# Antibody recognition of a DUF6471 domain-containing protein

The target is a DUF6471 domain-containing protein from Gammaproteobacteria.

Target sequence: MSQKNHETAHEKTDSTIPSLAADWRQLVQRLLKAEMSKRGTKYQDLSDRLSNIGIHQSADNLRNKVNKGIMGADLLLQIMYVLNMRKIERDDIIDIFTDLGSPLE

Starting antibody Fv, numbered sequentially along each chain: VH: EVQLVESGAEVKKPGSSVKVSCKASGGTFSSYKISWVRQAPGQGLEWMGRINLKFDSAQYAQKFQGRVTITADESTSTAYMELSSLRSEDTAVYYCARVVYKNYVLLMDYWGQGTTVTVSS VL: QSALTQPASVSGSLGQSVTISCTGTSSDVRYLSSLSWYQQHPGKAPNLMIYDTNRASGVSNRFSGSKSGNTASLTISGLQAEDEADYYCSSNADSGGFVFGGGTKLTVL

Folding the sequences together gives this model.
């Protein structure tokens, strides 16, 4: 059976609550873009740093994945490592979701 | 001891733009959220938009989308609100306020003194 | 207009209590669970008084907030002349913004 029934169920539950999947993707995007901006890191620099630890991702592919907020958990951790991100705090998640209008608590 | 001090009153012509500043002191400005709220003479409070400095992102009330821009300069601890294509109904007092999230409420705990903007021909 | 409805005015005598209501125009629990109250004296900026049912720092215990059903209430006991002001309820809006009620002018008789 196709995924058609899941789409109709989302419409029935609450039209004022955005898709949670899209909000979680926005979370990833905002976290990574903010860290890159803070450090002045461009996507080519990010690609070069990943290459130094054996991870091959083009700058264009990284830009696409960050903008969509969709990547494997291993790539996310690799990006956090080369950006020297020490943590993602629960309060940061709550903060961003509050801005999206989808408070988690 | 957070304080927010806004720029002085302005008189503008229709069709022009105004940029109001909001200088913060106390606390850690780079982690602030700042909202802009206006109040036309004899009218209620109207939310315009907010900037989240920690994540360098701004969002705007639909009514002002396309006319308002909210920015900040961390080196001077100053937030800005620019409203373009001014009309007489934009005559109002413009407040900045610090936004915090506490007990599941976005609340405005510190307010600037307000900036009067008069739009007249 | 506003998703939050307040009476335009209320009045009370010195030493008495008054209650100002704030009613959501929908059953959206986010309006009630994220509601705050602001006091504004003429010519001055608004001042945070209550968030949800908690008093803001420095606010007299004469001010209390409550909620029931689709209505939040601000109660001011032991009315004093300086309580004469405009009062606004506010809530988080959908999409992460704010909405304000239309405001209530309190007159102390």
């Amino acid at each position: 059976m196709s995924q058609k029934n899941h789409e109709t169920a989302h419409e029935k539950t609450d039209s004022t609550i955005p898709s949670l999947a899209a909000d979680w993707r926005q979370l990833v995007q905002r976290l990574l873009k903010a860290e890159m901006s803070k450090r002045g890191t461009k996507y080519q620099d990010l690609s070069d740093r990943l290459s130094n630890i054996g991870i091959h991702q083009s700058a264009d592919n990284l830009r696409n994945k960050v903008n969509k907020g969709i990547m494997g958990a291993d790539l996310l951790l690799q990006i956090m490592y080369v950006l020297n991100m020490r943590k993602i705090e629960r309060d940061d998640i709550i903060d961003i979701f509050t801005d999206l209008g989808s408070p988690l608590e | 001891e957070v304080q927010l001090v806004e720029s002085g009153a302005e008189v503008k012509k229709p069709g022009s733009s105004v940029k109001v500043s909001c200088k913060a002191s106390g606390g850690t400005f780079s982690s602030y959220k700042i909202s802009w709220v206006r109040q036309a003479p004899g009218q209620g409070l109207e939310w315009m938009g907010r900037i989240n400095l920690k994540f360098d992102s701004a969002q705007y009330a639909q009514k002002f989308q396309g006319r308002v821009t909210i920015t900040a300069d961390e080196s001077t601890s100053t937030a800005y609100m620019e409203l373009s294509s001014l009309r007489s109904e934009d005559t109002a007092v413009y407040y900045c306020a610090r936004v915090v999230y506490k007990n599941y409420v976005l609340l405005m705990d510190y307010w600037g003194q307000g900036t009067t903007v008069t739009v007249s021909s | 207009q506003s998703a939050l409805t307040q009476p335009a005015s209320v009045s009370g005598s010195l030493g008495q209590s008054v209650t100002i209501s704030c009613t959501g125009t929908s059953s959206d629990v986010r309006y009630l669970s994220s509601l705050s109250w602001y006091q504004q004296h003429p010519g001055k900026a608004p001042n945070l008084m209550i968030y949800d049912t908690n008093r803001a720092s420095g606010v007299s215990n004469r001010f209390s907030g409550s909620k029931s059903g689709n209505t939040a209430s601000l109660t001011i006991s032991g009315l004093q002349a300086e309580d004469e002001a405009d009062y606004y309820c506010s809530s988080n809006a959908d999409s992460g913004g704010f909405v304000f009620g239309g405001g209530t002018k309190l007159t102390v008789l």

The structures and binding effects described here may be plausible, but all are computed predictions, not measurements.

## The heavy-chain face around D95 and D99

Heavy-chain K33->R, in CDR-H1, is expected to reduce affinity relative to the starting design. The lysine forms salt bridges with target D95 and D99, which lie about one helical turn apart. Arginine keeps the positive charge, but the variant cannot be placed on the target with confidence, so its contacts are unknown. The longer, broader side chain may fit this spot less well, and lysine stays.

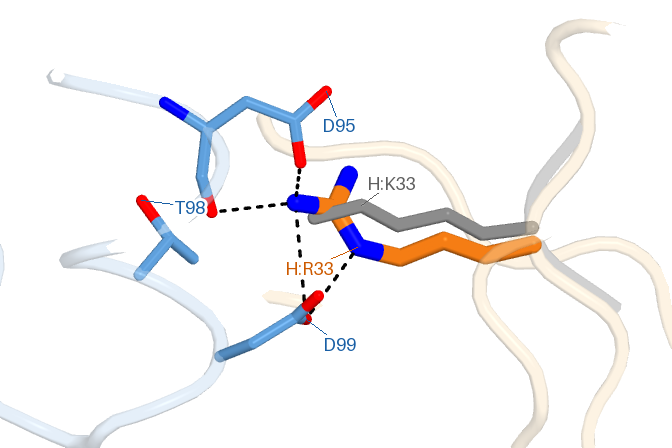
Heavy-chain K33->R near target D95, T98 and D99, with the old side chain in gray, the new one in orange and target residues in blue. Here and below, any dashes link polar atoms that lie close in one sampled model; some don't hold up in repeat predictions, and the text doesn't count them.

Heavy-chain Q59->Y, in CDR-H2, is also expected to reduce affinity. Glutamine lies against target D99 and makes a hydrogen bond to its backbone. No reliable arrangement emerges for the tyrosine variant, although a rigid ring would plausibly struggle to put its hydroxyl where the flexible amide sits.

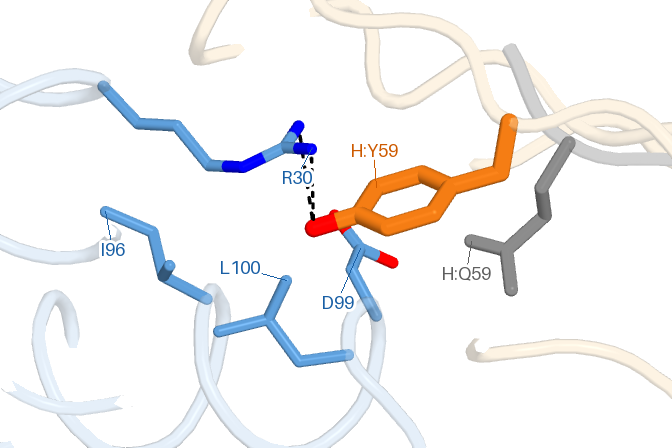
Heavy-chain Q59->Y beside target R30, I96, D99 and L100.

For heavy-chain F55->I, in the same loop, the expectation is reduced affinity. The phenylalanine ring covers a broad patch formed by target L31, A34, D92, D95 and I96. How the variant would sit is uncertain. Since isoleucine is also hydrophobic, the result suggests that the size and flat shape of the ring matter here.

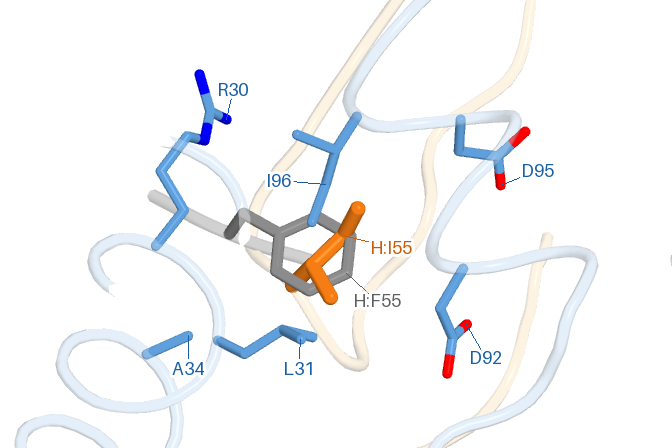
Heavy-chain F55->I with target R30, L31, A34, D92, D95 and I96.

## The flanks of the site

Light-chain S95->I, in CDR-L3, is expected to reduce affinity. The serine only grazes target D99, L100 and G101, where the helix gives way to a loop. The isoleucine variant yields no trustworthy model of the complex, and the faint original contacts do not explain the loss.

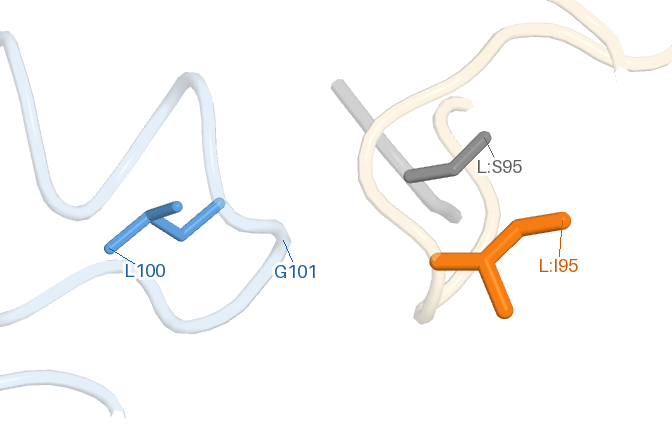
Light-chain S95->I near target L100 and G101.

Heavy-chain K54->N, in CDR-H2, is likewise expected to reduce affinity. Lysine pairs with target D92 in a salt bridge, which the shorter, neutral asparagine cannot form. Loss of that pairing is a reasonable explanation, though the variant's binding geometry remains unresolved. The starting design is still the best design so far.

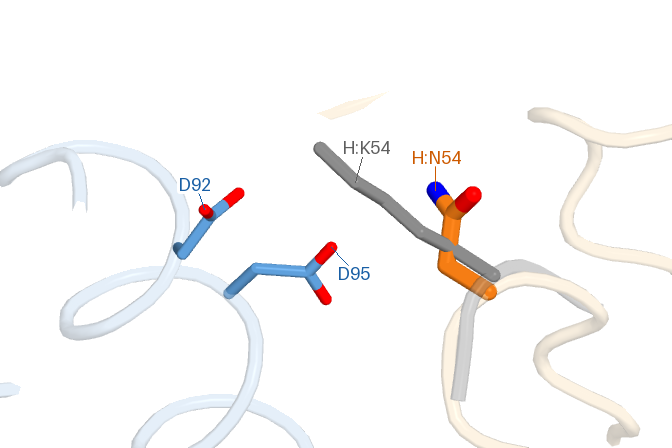
Heavy-chain K54->N near target D92 and D95, with the variant laid onto the earlier design's pose.

Heavy-chain Y104->S, in CDR-H3, is expected to enhance affinity. Tyrosine rests against target E105, the last residue of the target sequence, whereas serine scarcely reaches it. Less contact does not by itself account for a gain; perhaps the bulky ring costs more to accommodate than it returns. This variant becomes the best design so far.

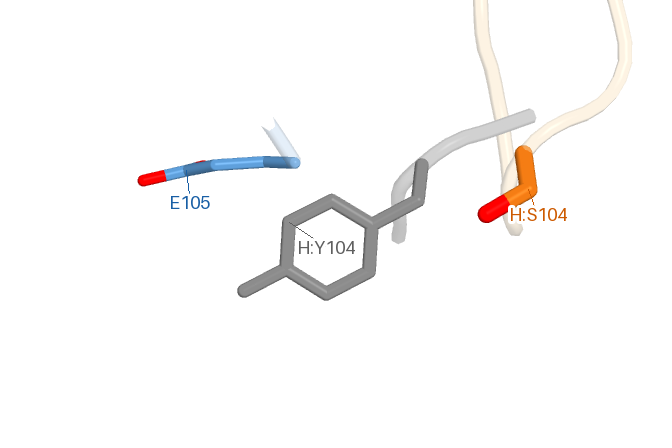
Heavy-chain Y104->S beside target E105.

## Along the acidic helix

On that background, heavy-chain Y101->R, also in CDR-H3, is expected to enhance affinity. The tyrosine lies against target T98 and hydrogen-bonds to the backbone of E105. Arginine instead packs against target I94, forms a salt bridge with D95 and hydrogen-bonds to T98. Its long nonpolar stem and charged tip appear well suited to a helix that mixes hydrophobic and acidic side chains.

The antibody also shifts on the target. Heavy-chain K54 gains packing against target D92, and heavy-chain S57 gains a hydrogen bond to target D99. In exchange, the heavy chain loses the K33 salt bridge to target D99, along with the N52 hydrogen bond and F55 packing at target D95. The benefit may therefore reflect the whole rearrangement. The mutation is carried forward.

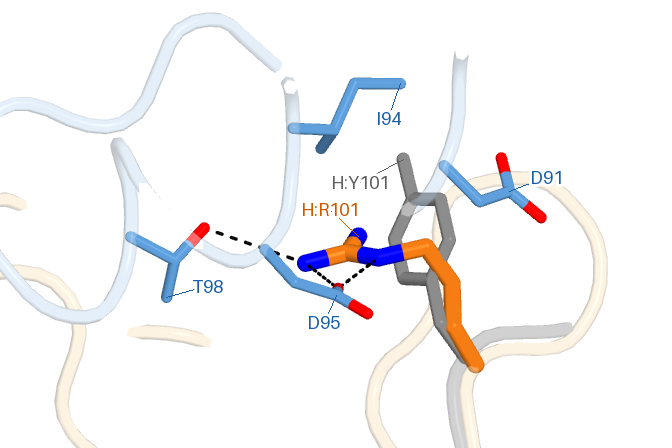
Heavy-chain Y101->R with target D91, I94, D95 and T98, the old binder laid onto the new pose.

With heavy-chain S57->I, in CDR-H2, enhanced affinity is again expected. Serine's hydrogen bond to target D99 is replaced by packing against target R30, I96, D99 and L100. Nearby, heavy-chain N52 settles against target D99, and heavy-chain F55 gains both packing and a backbone hydrogen bond with target R30, while heavy-chain K54 loses its packing against target D92. Covering the nonpolar surface of target I96 and L100 probably outweighs the lost hydrogen bond. Isoleucine joins the best design so far.

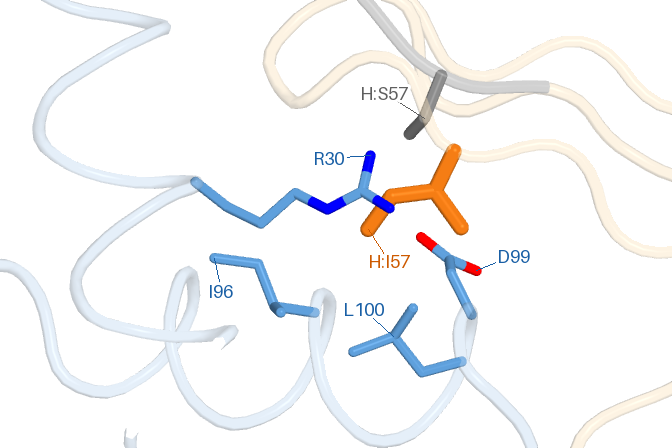
Heavy-chain S57->I among target R30, I96, D99 and L100.

Light-chain N92->L, in CDR-L3, is expected to enhance affinity as well. Asparagine has no persistent contact with the target, and leucine only brushes target T98. Elsewhere, heavy-chain R101 gains packing against target D91. With so little direct contact, the effect may be indirect, perhaps through the way the neighboring loops sit together. The leucine is kept.

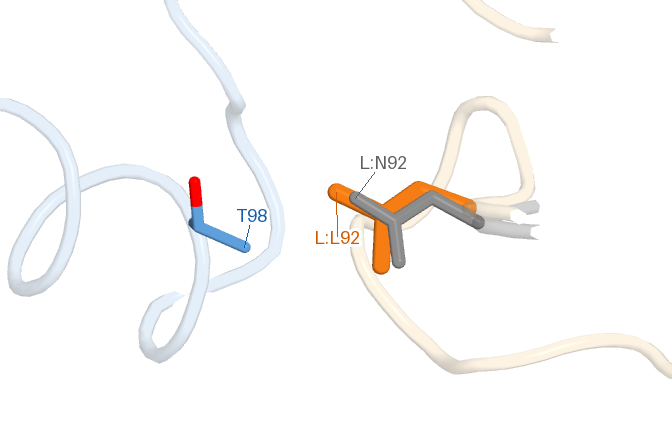
Light-chain N92->L near target T98.

## CDR-H2 against D99

Heavy-chain I57->T is expected to reduce affinity compared with the best design so far. Threonine still touches target R30 and D99 and, like the earlier serine, hydrogen-bonds to D99, but it gives up the packing against I96 and L100. Heavy-chain N52 also loses its packing against target D99, and light-chain R30 loses a hydrogen bond to the backbone of target E105. Both hydroxyl-bearing residues fall behind isoleucine, which supports the inference that hydrophobic coverage is worth more here than a hydrogen bond. Isoleucine stays.

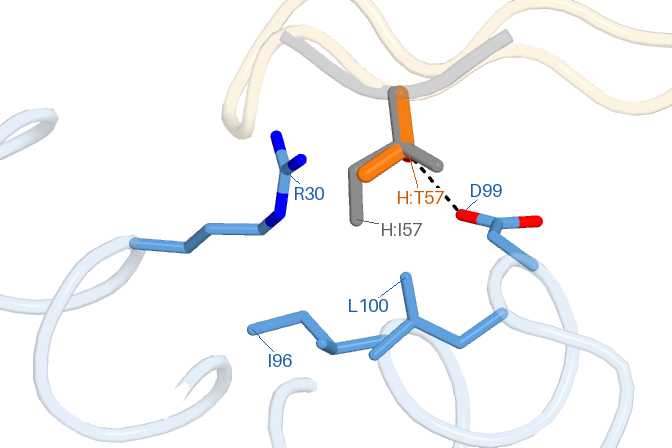
Heavy-chain I57->T with target R30, I96, D99 and L100.

The expected effect of heavy-chain R50->A is reduced affinity. Arginine forms a salt bridge with target D99, whereas alanine makes no lasting contact, and the antibody moves. Heavy-chain K33 switches its salt bridge from target D95 to D99, heavy-chain F55 loses its packing against target R30, and heavy-chain I51 and D56 pick up contacts with target H6. These adjustments apparently fail to make up for removing a positive charge from an acidic site, and arginine is retained.

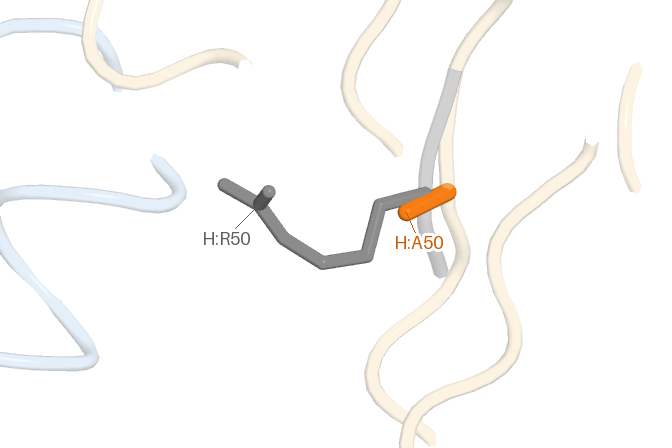
Heavy-chain R50->A, with the old binder laid onto the new pose and no target residue close enough to be drawn.

## Side chains and backbone in CDR-H3, CDR-L3 and CDR-H2

Heavy-chain R101->I is expected to reduce affinity sharply. Arginine packs against target D91 and forms a salt bridge with D95; isoleucine contacts D91 and I94 but has no charge to offer. The antibody repositions, with heavy-chain I51 and D56 reaching target H6 and heavy-chain N52 hydrogen-bonding to target D95. Heavy-chain Q59 loses its packing against target D99, and light-chain R30 its hydrogen bond to the target E105 backbone. Together with the tyrosine result, this suggests that packing at position 101 is a poor substitute for the salt bridge. The mutation is not kept.

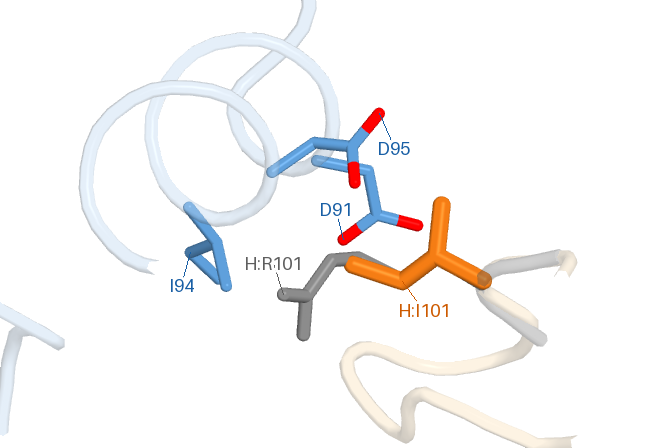
Heavy-chain R101->I near target D91, I94 and D95, with the old binder laid onto the new pose.

For light-chain G96->M, in CDR-L3, a large reduction in affinity is expected. Glycine lightly touches target T98 and P103, while methionine finds no stable partner, although light-chain L92 now packs against target T98. These contacts do not explain so large a loss. Glycine may permit a backbone shape or a close approach that methionine prevents, and it remains in place.

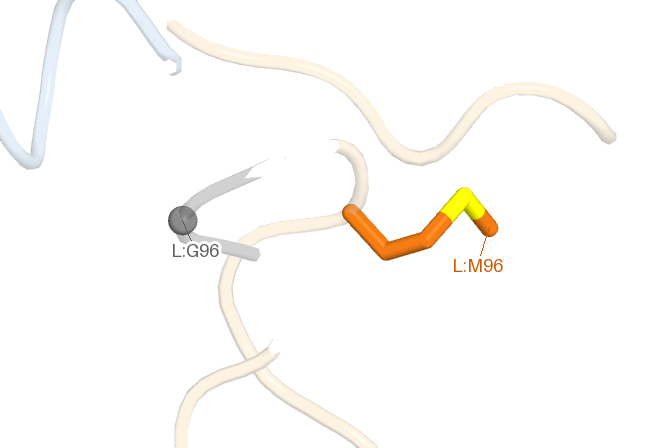
Light-chain G96->M, with the old binder laid onto the new pose and no target residue near enough to be shown.

Heavy-chain D56->G, in CDR-H2, is expected to leave affinity about unchanged. Both residues make a backbone hydrogen bond with target R30, which may be why the side chain is dispensable. Heavy-chain N52 loses its packing against target D99, and light-chain R30 its hydrogen bond to the target E105 backbone, without evident cost. The best design so far keeps its aspartate.

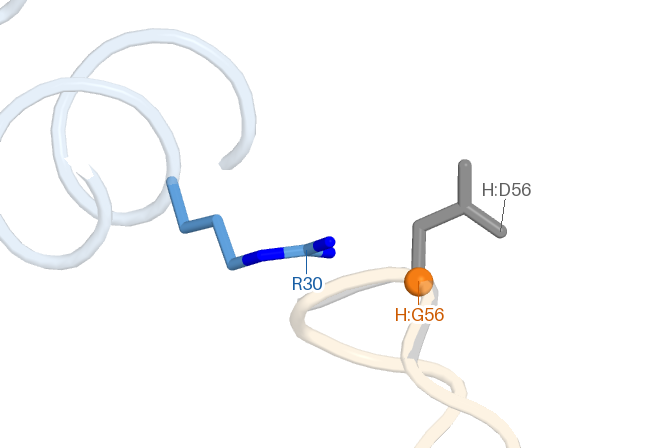
Heavy-chain D56->G beside target R30.

Heavy-chain R101->K is expected to reduce affinity. Lysine preserves the salt bridge with target D95 but lacks arginine's packing against D91. Isoleucine offers packing without charge and lysine charge without that packing, so arginine's advantage probably lies in supplying both. Arginine stays.

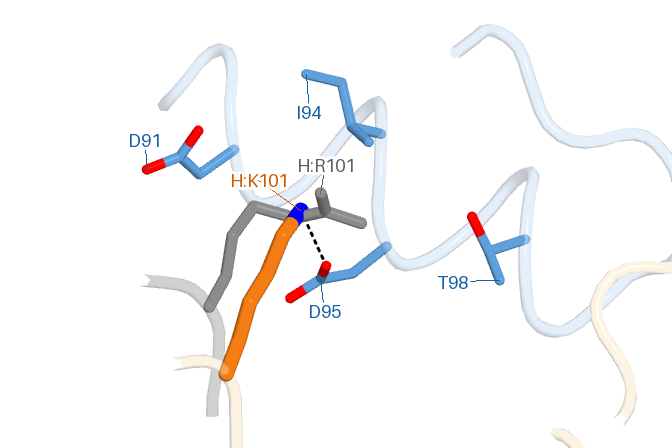
Heavy-chain R101->K with target D91, I94, D95 and T98.

## The interface as a whole

The best design overall carries heavy-chain S57->I + Y101->R + Y104->S and light-chain N92->L. Together these mutations are expected to enhance affinity greatly over the start, and the interface is modelled with moderate confidence.

Final design: VH: EVQLVESGAEVKKPGSSVKVSCKASGGTFSSYKISWVRQAPGQGLEWMGRINLKFDIAQYAQKFQGRVTITADESTSTAYMELSSLRSEDTAVYYCARVVRKNSVLLMDYWGQGTTVTVSS VL: QSALTQPASVSGSLGQSVTISCTGTSSDVRYLSSLSWYQQHPGKAPNLMIYDTNRASGVSNRFSGSKSGNTASLTISGLQAEDEADYYCSSLADSGGFVFGGGTKLTVL

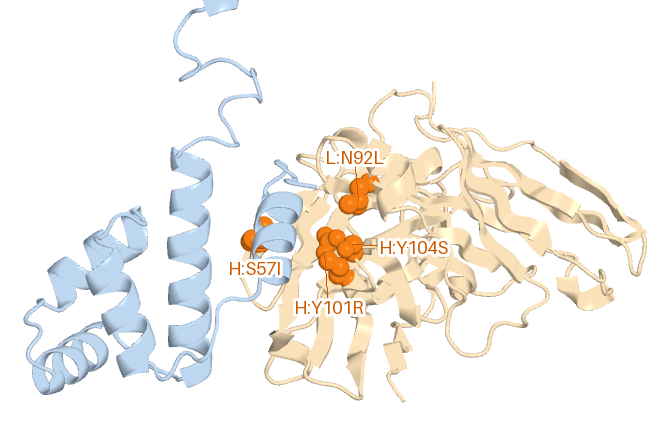
The whole final complex, with the target in pale blue, the binder in pale orange and the side chains that differ from the start as orange spheres.

The predictions favor a binder that lines the target's acidic helix with positive charge: heavy-chain K54 at target D92, heavy-chain K33 and R101 at target D95, and heavy-chain R50 at target D99. The kind of basic residue matters, with lysine preferred at heavy-chain position 33 and arginine at 101. The amide side chains of heavy-chain N52 and Q59 add contacts around target D99.

Beside these charges, the predictions favor hydrophobic cover, with an aromatic ring at heavy-chain position 55 over target L31, A34 and I96, and isoleucine at 57 against target I96 and L100. At the margins they prefer serine to tyrosine at heavy-chain position 104, leucine to asparagine at light-chain position 92, and the small residues at light-chain positions 95 and 96. They argue against removing the basic side chains, treating lysine and arginine as interchangeable, trading the packing of heavy-chain I57 for a hydrogen bond, and adding bulk at heavy-chain Q59 or light-chain S95 and G96.